The target is a type II toxin-antitoxin system PemK/MazF family toxin from Chloroflexota.

Target sequence: MLERGDIVLARFPFTDRTGTKVRPVLILAEVPGPHRDFLVMFISSQLKQALAGINVILDTAHPAFLRTGLKTASVFKVAKVASLSESLIVGPIGQLDDEMFQVLIGRLVHLLQTGQLPTAD

Starting nanobody, numbered sequentially along the chain: EVKLVESGGGLVQPGGSLRLSCAASGSDLSPYFWGWYRQTPGKQRDLVADILGERNIYYGDSVKGRFTISRDNTKNTVYLQMNSLKPEDTAVYYCYGLLNPWDDYWGQGTQVTVSS

In silico complex, binder last:
């Protein structure tokens, strides 16, 4: 069963003829309705993306890092949210601790409420 | 230098069976996620089956009930047992593996031909 704060592998639609990529995403919420869709937040291993001012790094020194299943320092891309069908979700690889999850949610909600995205500069 | 090498392809009659293998070399750790894809000329690669860990398995609708994916972590190997083969199963089969969520690898492919 997929729950908020789960880090899962997801299958992305074909972007070229080599087939579907599989990448980690964070489960934000299940979408109410007759179909099982999930709101997800994208994650990247490219740490330079944290310099956008809103994104959050979780590094390997963080006490809850091992439970995430991410294996390397990672950036949660707060403004990169999508709705995915359950059929695109392979399964969980770990969980984000509740404190960090609430930080990410707070930043996303702030963006949605104010329309403002802080800059790293 | 992680490398995935498929084997076990070949020519088989309809109704026959084949077992594909894919071995990972260049790492002491086995990929924790494996996938099998197949491709016919002019088309994109289609997902055939994948496995996350030991028990999280998916099969494409066209192969469900006929194909079985399995893994042997001591050999860094994933298998695809293909039973009740049909001409529509003819394709190049590719192995896909993840050592971690960010490092994915593809094999070079093995041909499977189902023909009378």
């Amino acid at each position: 069963m997929l729950e908020r704060g789960d880090i899962v592998l997801a299958r992305f639609p074909f972007t070229d003829r080599t087939g579907t990529k599989v990448r980690p995403v964070l489960i934000l919420a299940e979408v109410p309705g007759p179909h099982r869709d999930f709101l997800v937040m994208f994650i990247s291993s490219q740490l330079k993306q944290a310099l956008a001012g809103i994104n959050v790094i979780l590094d390997t020194a963080h006490p809850a890092f091992l439970r995430t299943g991410l294996k390397t320092a990672s950036v949660f891309k707060v403004a990169k949210v999508a709705s995915l069908s359950e059929s695109l979700i392979v399964g969980p690889i770990g969980q984000l601790d509740d404190e960090m999850f609430q930080v990410l949610i707070g930043r996303l909600v702030h963006l949605l409420q104010t329309g403002q995205l802080p800059t790293a500069d | 230098e992680v490398k995935l090498v498929e084997s076990g392809g070949g020519l088989v009659q309809p109704g026959g069976s084949l077992r594909l293998s894919c071995a990972a070399s260049g790492s002491d750790l086995s990929p924790y996620f494996w996938g099998w894809y197949r491709q016919t000329p002019g088309k994109q690669r289609d997902l055939v089956a994948d496995i996350l860990g030991e028990r999280n398995i998916y099969y494409g609708d066209s192969v469900k009930g006929r194909f079985t994916i399995s893994r042997d972590n001591t050999k860094n190997t994933v298998y695809l047992q293909m039973n009740s083969l049909k001409p529509e199963d003819t394709a190049v089969y590719y192995c896909y593996g993840l050592l971690n969520p960010w490092d994915d690898y593809w094999g070079q492919g093995t041909q499977v031909t189902v023909s009378s």

All structures and binding effects here come from computation rather than measurement.

## Design 1: D50→N and Y58→N

The starting nanobody is our baseline. Its D50 forms a salt bridge with target R11, and its Y58 lies against the same arginine. Probably, D50→N with Y58→N leaves the binder holding the target far less tightly.

No reliable bound structure emerges. Losing both a negative charge and an aromatic ring plausibly leaves R11 poorly partnered, though we cannot separate the two effects.

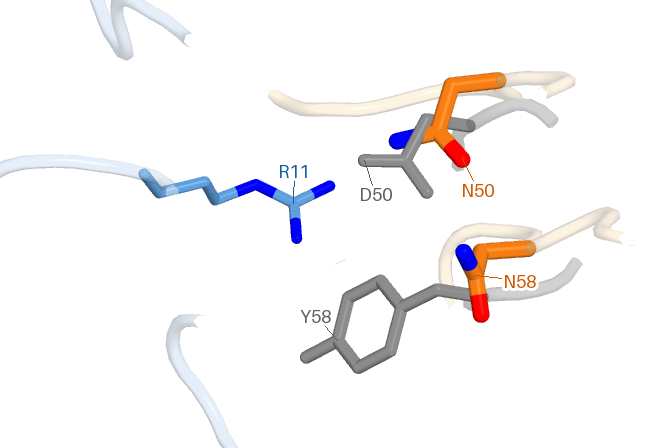
D50→N and Y58→N beside target R11, with old side chains gray, new ones orange and target residues blue. Each close-up shows one of several predicted models, with close polar atoms joined by dashes; only those that persist from model to model count as bonds in the text.

## Design 2: P101→F

In CDR3, P101 rests against target P24, L70, K71 and I93. If P101→F is introduced, the predicted verdict for binding is essentially no change.

The ring reaches target L9 but gives up L70, and binder W102 trades its hydrogen bond to the target's L70 backbone for one with R23. Gains and losses seem to cancel. The baseline keeps proline.

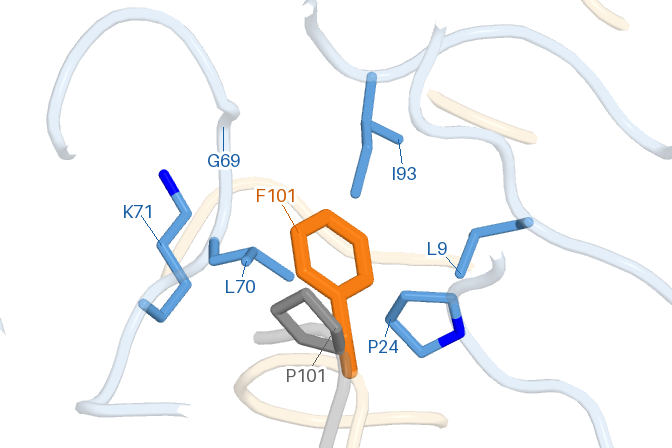
P101→F among target L9, P24, L70, K71 and I93.

## Design 3: F33→Y and W102→F

F33 in CDR1 covers target L9, V22 and V90. W102 in CDR3 sits against target R23, P24, I43, S44 and S45, and hydrogen-bonds to T72 and the L70 backbone. If F33→Y with W102→F is tested, it should come out ahead of the baseline.

Y33 keeps the same partners. F102 lacks tryptophan's hydrogen-bonding ring nitrogen but fills much the same site, now packing against target L70 and T72. Binder L52 also gains target L9. Packing may be better overall, but neither substitution can take sole credit. Both enter the baseline.

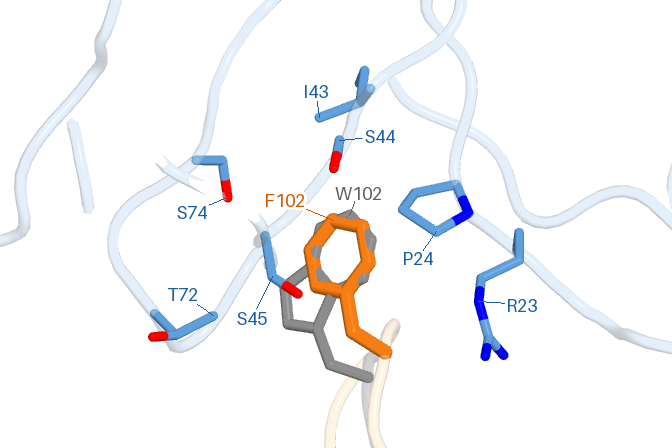
W102→F among target R23, P24, I43, S44, S45 and T72.

## Design 4: Y32→L

Y32 in CDR1 leans on target L9 in the current baseline. The thing to know about Y32→L is that it is predicted to strengthen the interaction.

Leucine only grazes target L9 and I93, so added contact does not explain the gain. Perhaps a smaller side chain lets the loop settle more easily. L32 is carried forward.

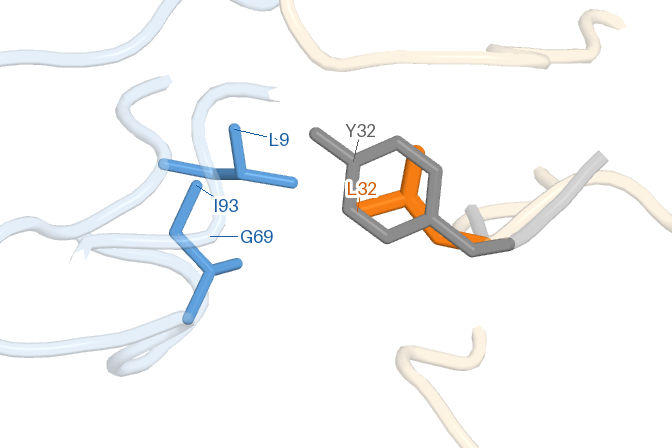
Y32→L near target L9, G69 and I93.

## Design 5: D50→T and L52→R

Both positions lie in CDR2, where D50 pairs with target R11 and L52 touches target L9, V90, G91 and I93. D50→T with L52→R probably makes binding much weaker.

The model finds no convincing way to seat this variant. Threonine cannot form the salt bridge, and arginine brings a charge to a nonpolar patch. Either could be responsible, and neither is kept.

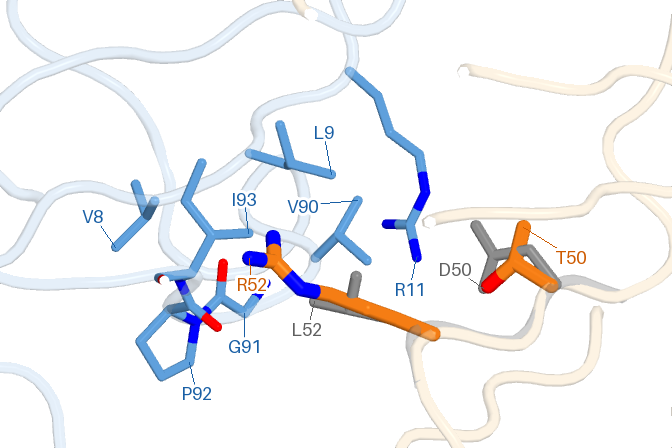
D50→T and L52→R laid onto the baseline's pose, near target L9, R11, V90 and I93.

## Design 6: D50→K and D104→Q

D50 and the CDR3 residue D104 form salt bridges with target R11 and R23, respectively. With D50→K and D104→Q introduced, the expected verdict is severe impairment.

Again the bound arrangement is uncertain. Both bridges become impossible, and lysine would likely repel target R11. Every design so far that replaces D50 fares badly, which points to its charge, although each carries a second substitution. The baseline stands.

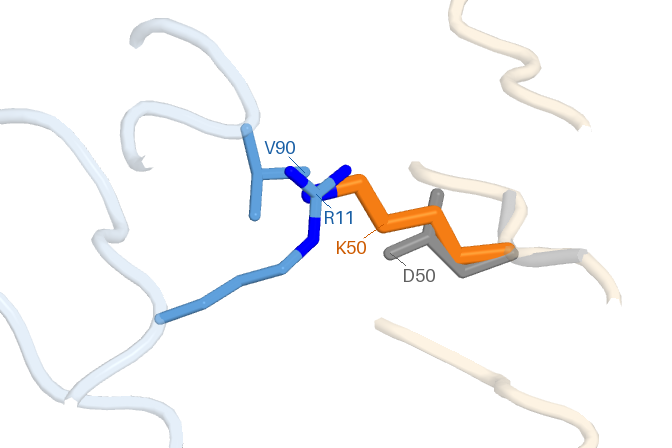
D50→K laid onto the baseline's pose, beside target R11 and V90.

## Design 7: F102→L

F102 contacts target P24, I43, S44, S45, L70 and T72, and its backbone hydrogen-bonds to target R23. Put to the test, F102→L should finish behind the baseline.

Leucine no longer reaches target L70 or T72. Binder D104 also switches its salt bridge from target R23 to K21, and binder W106 leaves target T18. A broad ring apparently fills this site better than a branched chain, so F102 stays.

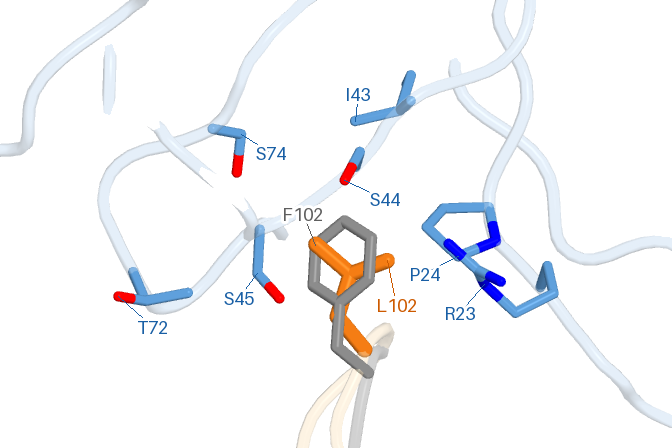
F102→L among target P24, I43, S44, S45 and T72.

## Design 8: N56→Y and D104→S

N56 in CDR2 hydrogen-bonds to the backbone of target V90, while D104 bridges to target R23. The point about N56→Y with D104→S is that the pair strengthens the modelled interaction.

Y56 lies across target G91 and P92, and S104 just brushes target T20. The binder's framework adjusts too: Y37 moves from target T20 to K21, and R45 forms a backbone hydrogen bond with K21. Glycine and proline offer a good surface for an aromatic ring, which may contribute, but neither substitution is isolated. The R23 bridge appears dispensable here. Both join the baseline.

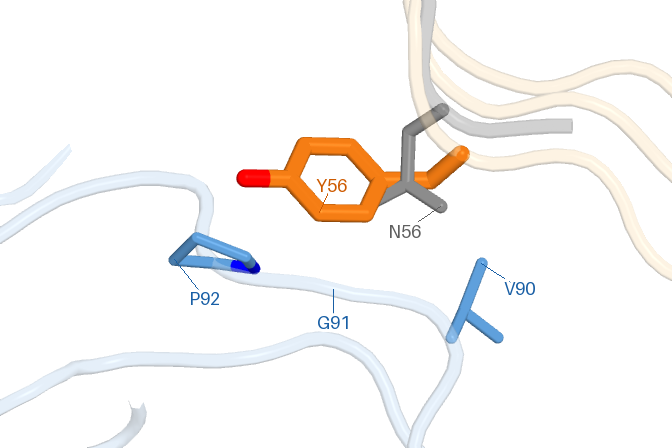
N56→Y beside target V90, G91 and P92.

## Design 9: L52→M

L52 sits on the patch formed by target L9, V90, G91 and I93. In all likelihood, L52→M leaves the binder holding on about as tightly.

Methionine touches the same residues, and binder L32 settles against target L9. A flexible nonpolar chain of similar size seems to do leucine's job. The baseline retains L52.

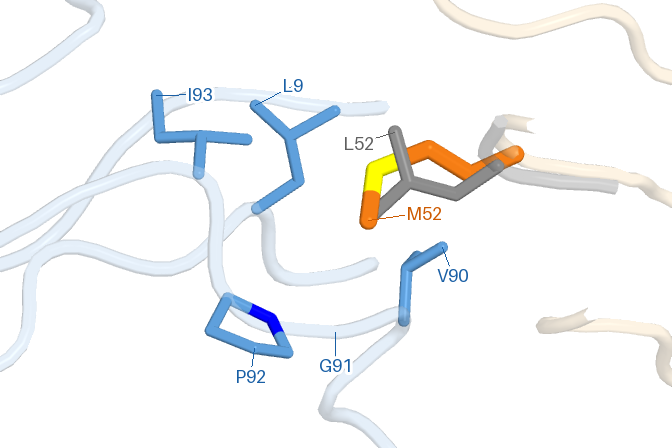
L52→M against target L9, V90, G91 and I93.

## Design 10: L98→F

L98 in CDR3 touches target L9. If L98→F is introduced, the computed verdict is a large impairment.

The ring adds target V22, but binder R45 and Y96 lose their backbone hydrogen bonds with target K21 and V22, respectively, and binder P101 leaves target I93. The extra bulk probably pushes neighbouring parts of the interface apart. Leucine remains.

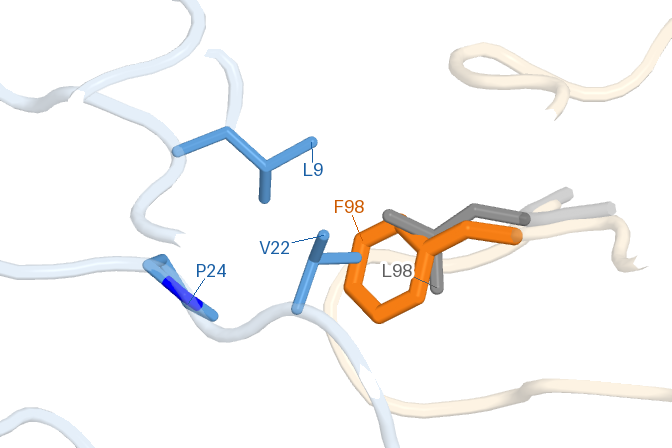
L98→F near target L9, V22 and P24.

## Design 11: L29→R

L29 in CDR1 makes no lasting contact with the target. If L29→R is tested, it should come out level with the baseline.

Arginine finds no steady partner either, which likely explains why so different a side chain matters so little. It is not adopted.

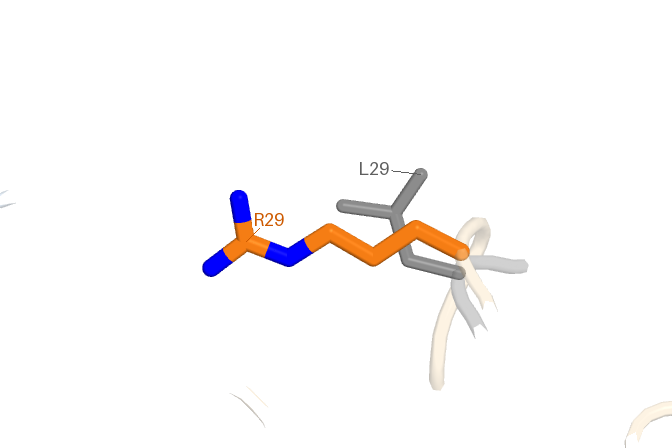
L29→R, with no target residue close enough to be drawn.

## Design 12: L29→R and L52→M

This design combines L29→R, away from the interface, with L52→M, where leucine contacts target L9, V90, G91 and I93. The thing to know is that the pair leaves the predicted interaction much as it is.

R29 stays unengaged, M52 keeps leucine's partners, and binder L32 again meets target L9. The two show no sign of cooperating, and the baseline is unchanged.

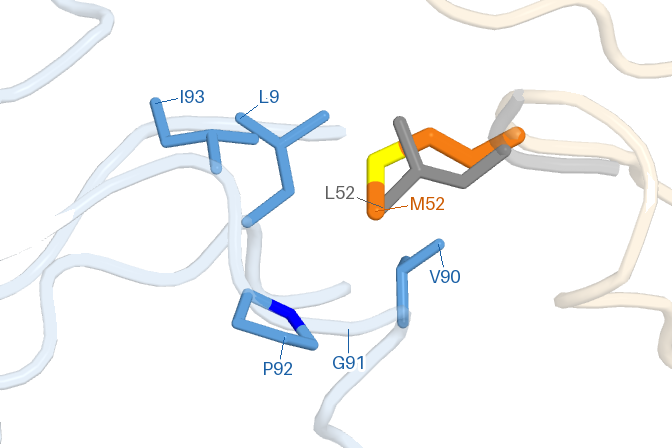
L52→M near target L9, V90, G91 and I93.

## Design 13: L52→W

Here L52, still resting on target L9, V90, G91 and I93, becomes tryptophan. Probably, L52→W leaves the binder gripping the target far less tightly.

W52 keeps those partners and adds target P92, including a hydrogen bond to its backbone, while binder Y33 loses target L9. Since methionine is tolerated, bulk is the likely problem: the large ring may crowd its neighbours. More contacts need not mean a better fit, and L52 stays.

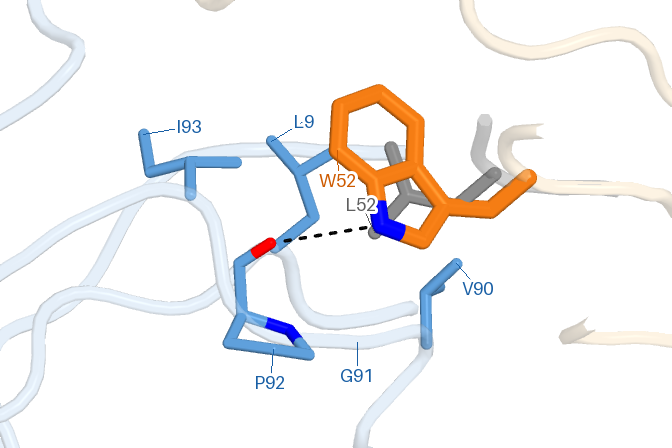
L52→W against target L9, V90, G91, P92 and I93.

## Design 14: F102→W

F102 now contacts target P24, I43, S44, S45, L70, T72 and S74. If F102→W restores the original residue, the expected verdict is no real change.

Tryptophan regains its hydrogen bond to the target's L70 backbone, while binder Y96 loses one to the target's V22 backbone. Either ring seems to suit the site. This hints that F33→Y matters in design 3, although the surrounding sequence now differs. The baseline keeps F102.

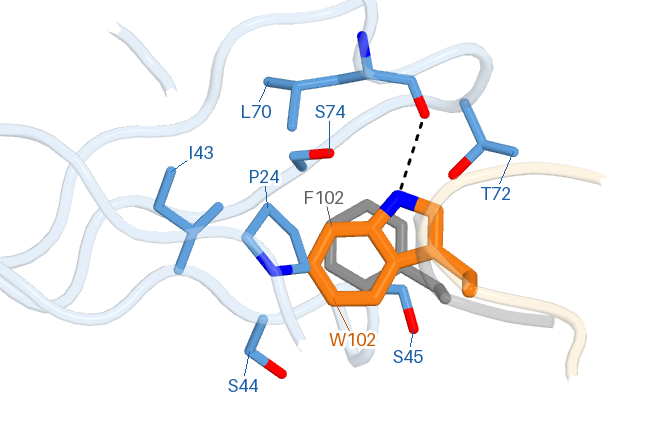
F102→W among target P24, I43, S44, S45, L70 and T72.

## Design 15: S30→P and L52→M

S30 in CDR1 has no steady target partner, and L52 covers target L9, V90, G91 and I93. Tested together, S30→P and L52→M should roughly match the baseline.

P30 also stays clear of the target, and M52 behaves as before. The loop apparently accepts proline's rigidity without benefiting from it. Neither is carried forward.

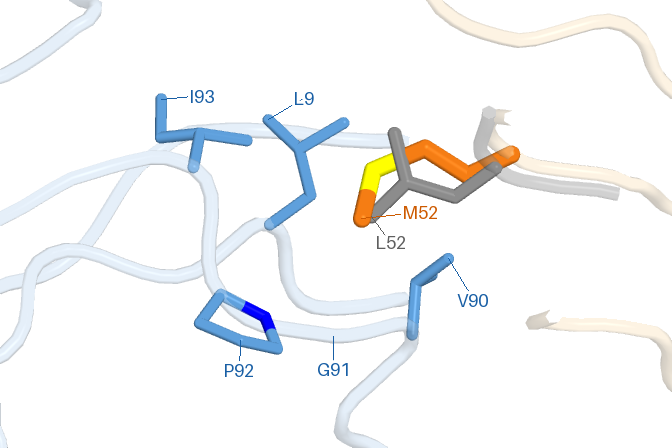
L52→M beside target L9, V90, G91 and I93.

## Design 16: Y96→S and F102→V

Y96 in CDR3 lies against target K21 and V22 and hydrogen-bonds to both backbones. F102 fills the site running from target P24 to L70 and T72. What matters about Y96→S with F102→V is that it greatly weakens the predicted interaction.

S96 has no lasting contact, and V102 reaches only target P24 and S45. Binder Y37, R45 and W106 also lose contacts with target G19 or K21. Shrinking both aromatics probably leaves gaps, though their shares of the loss are unknown. The baseline stands.

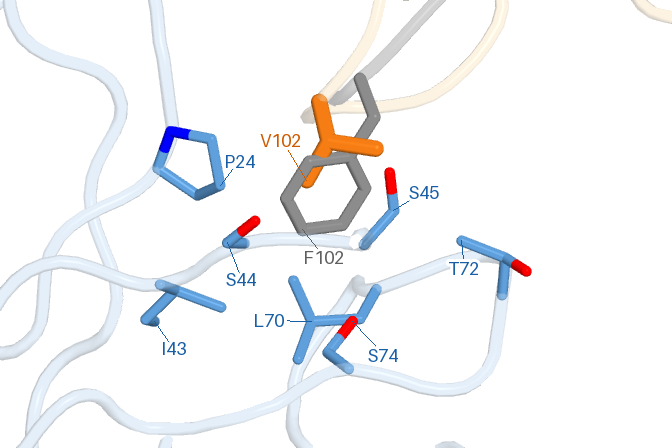
F102→V among target P24, I43, S45, L70 and T72.

## What this target wants

The best design is design 8, carrying Y32→L, F33→Y, N56→Y, W102→F and D104→S. It is predicted to bind far better than the starting nanobody, with a confidently modelled interface.

Final sequence: EVKLVESGGGLVQPGGSLRLSCAASGSDLSPLYWGWYRQTPGKQRDLVADILGERYIYYGDSVKGRFTISRDNTKNTVYLQMNSLKPEDTAVYYCYGLLNPFDSYWGQGTQVTVSS

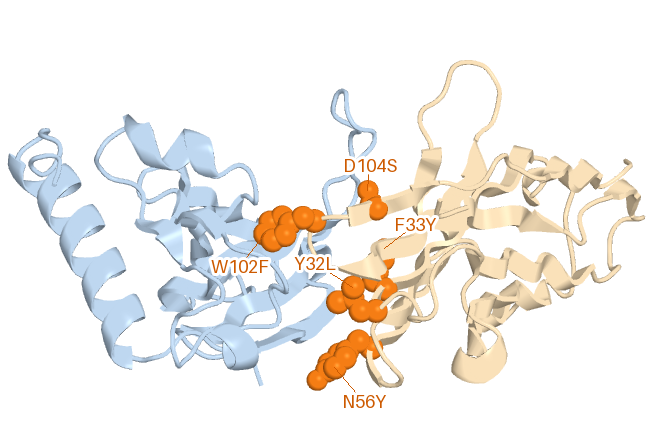
The final complex, with the target pale blue, the binder pale orange and side chains that differ from the start as orange spheres.

The predictions favor an acidic residue at binder position 50 facing target R11, with Y58 alongside. They favor an aromatic ring, F or W, at 102 in the site lined by target P24, I43, L70 and T72, and Y96 against target K21 and V22. The evidence for positions 50, 58 and 96 comes only from paired substitutions.

On the nonpolar surface around target L9, V90 and I93, the predictions favor moderate size: L or M at binder position 52, and leucine at 32 and 98. Binder Y33 and Y56 extend this packing in the best design. Position 101 accepts P or F, 104 need not be acidic, and 29 and 30 tolerate the changes tried.

The changes to avoid, by these predictions, are removing the negative charge opposite target R11, replacing the binder's rings at 96 and 102 with small side chains, and forcing bulky rings into 52 or 98.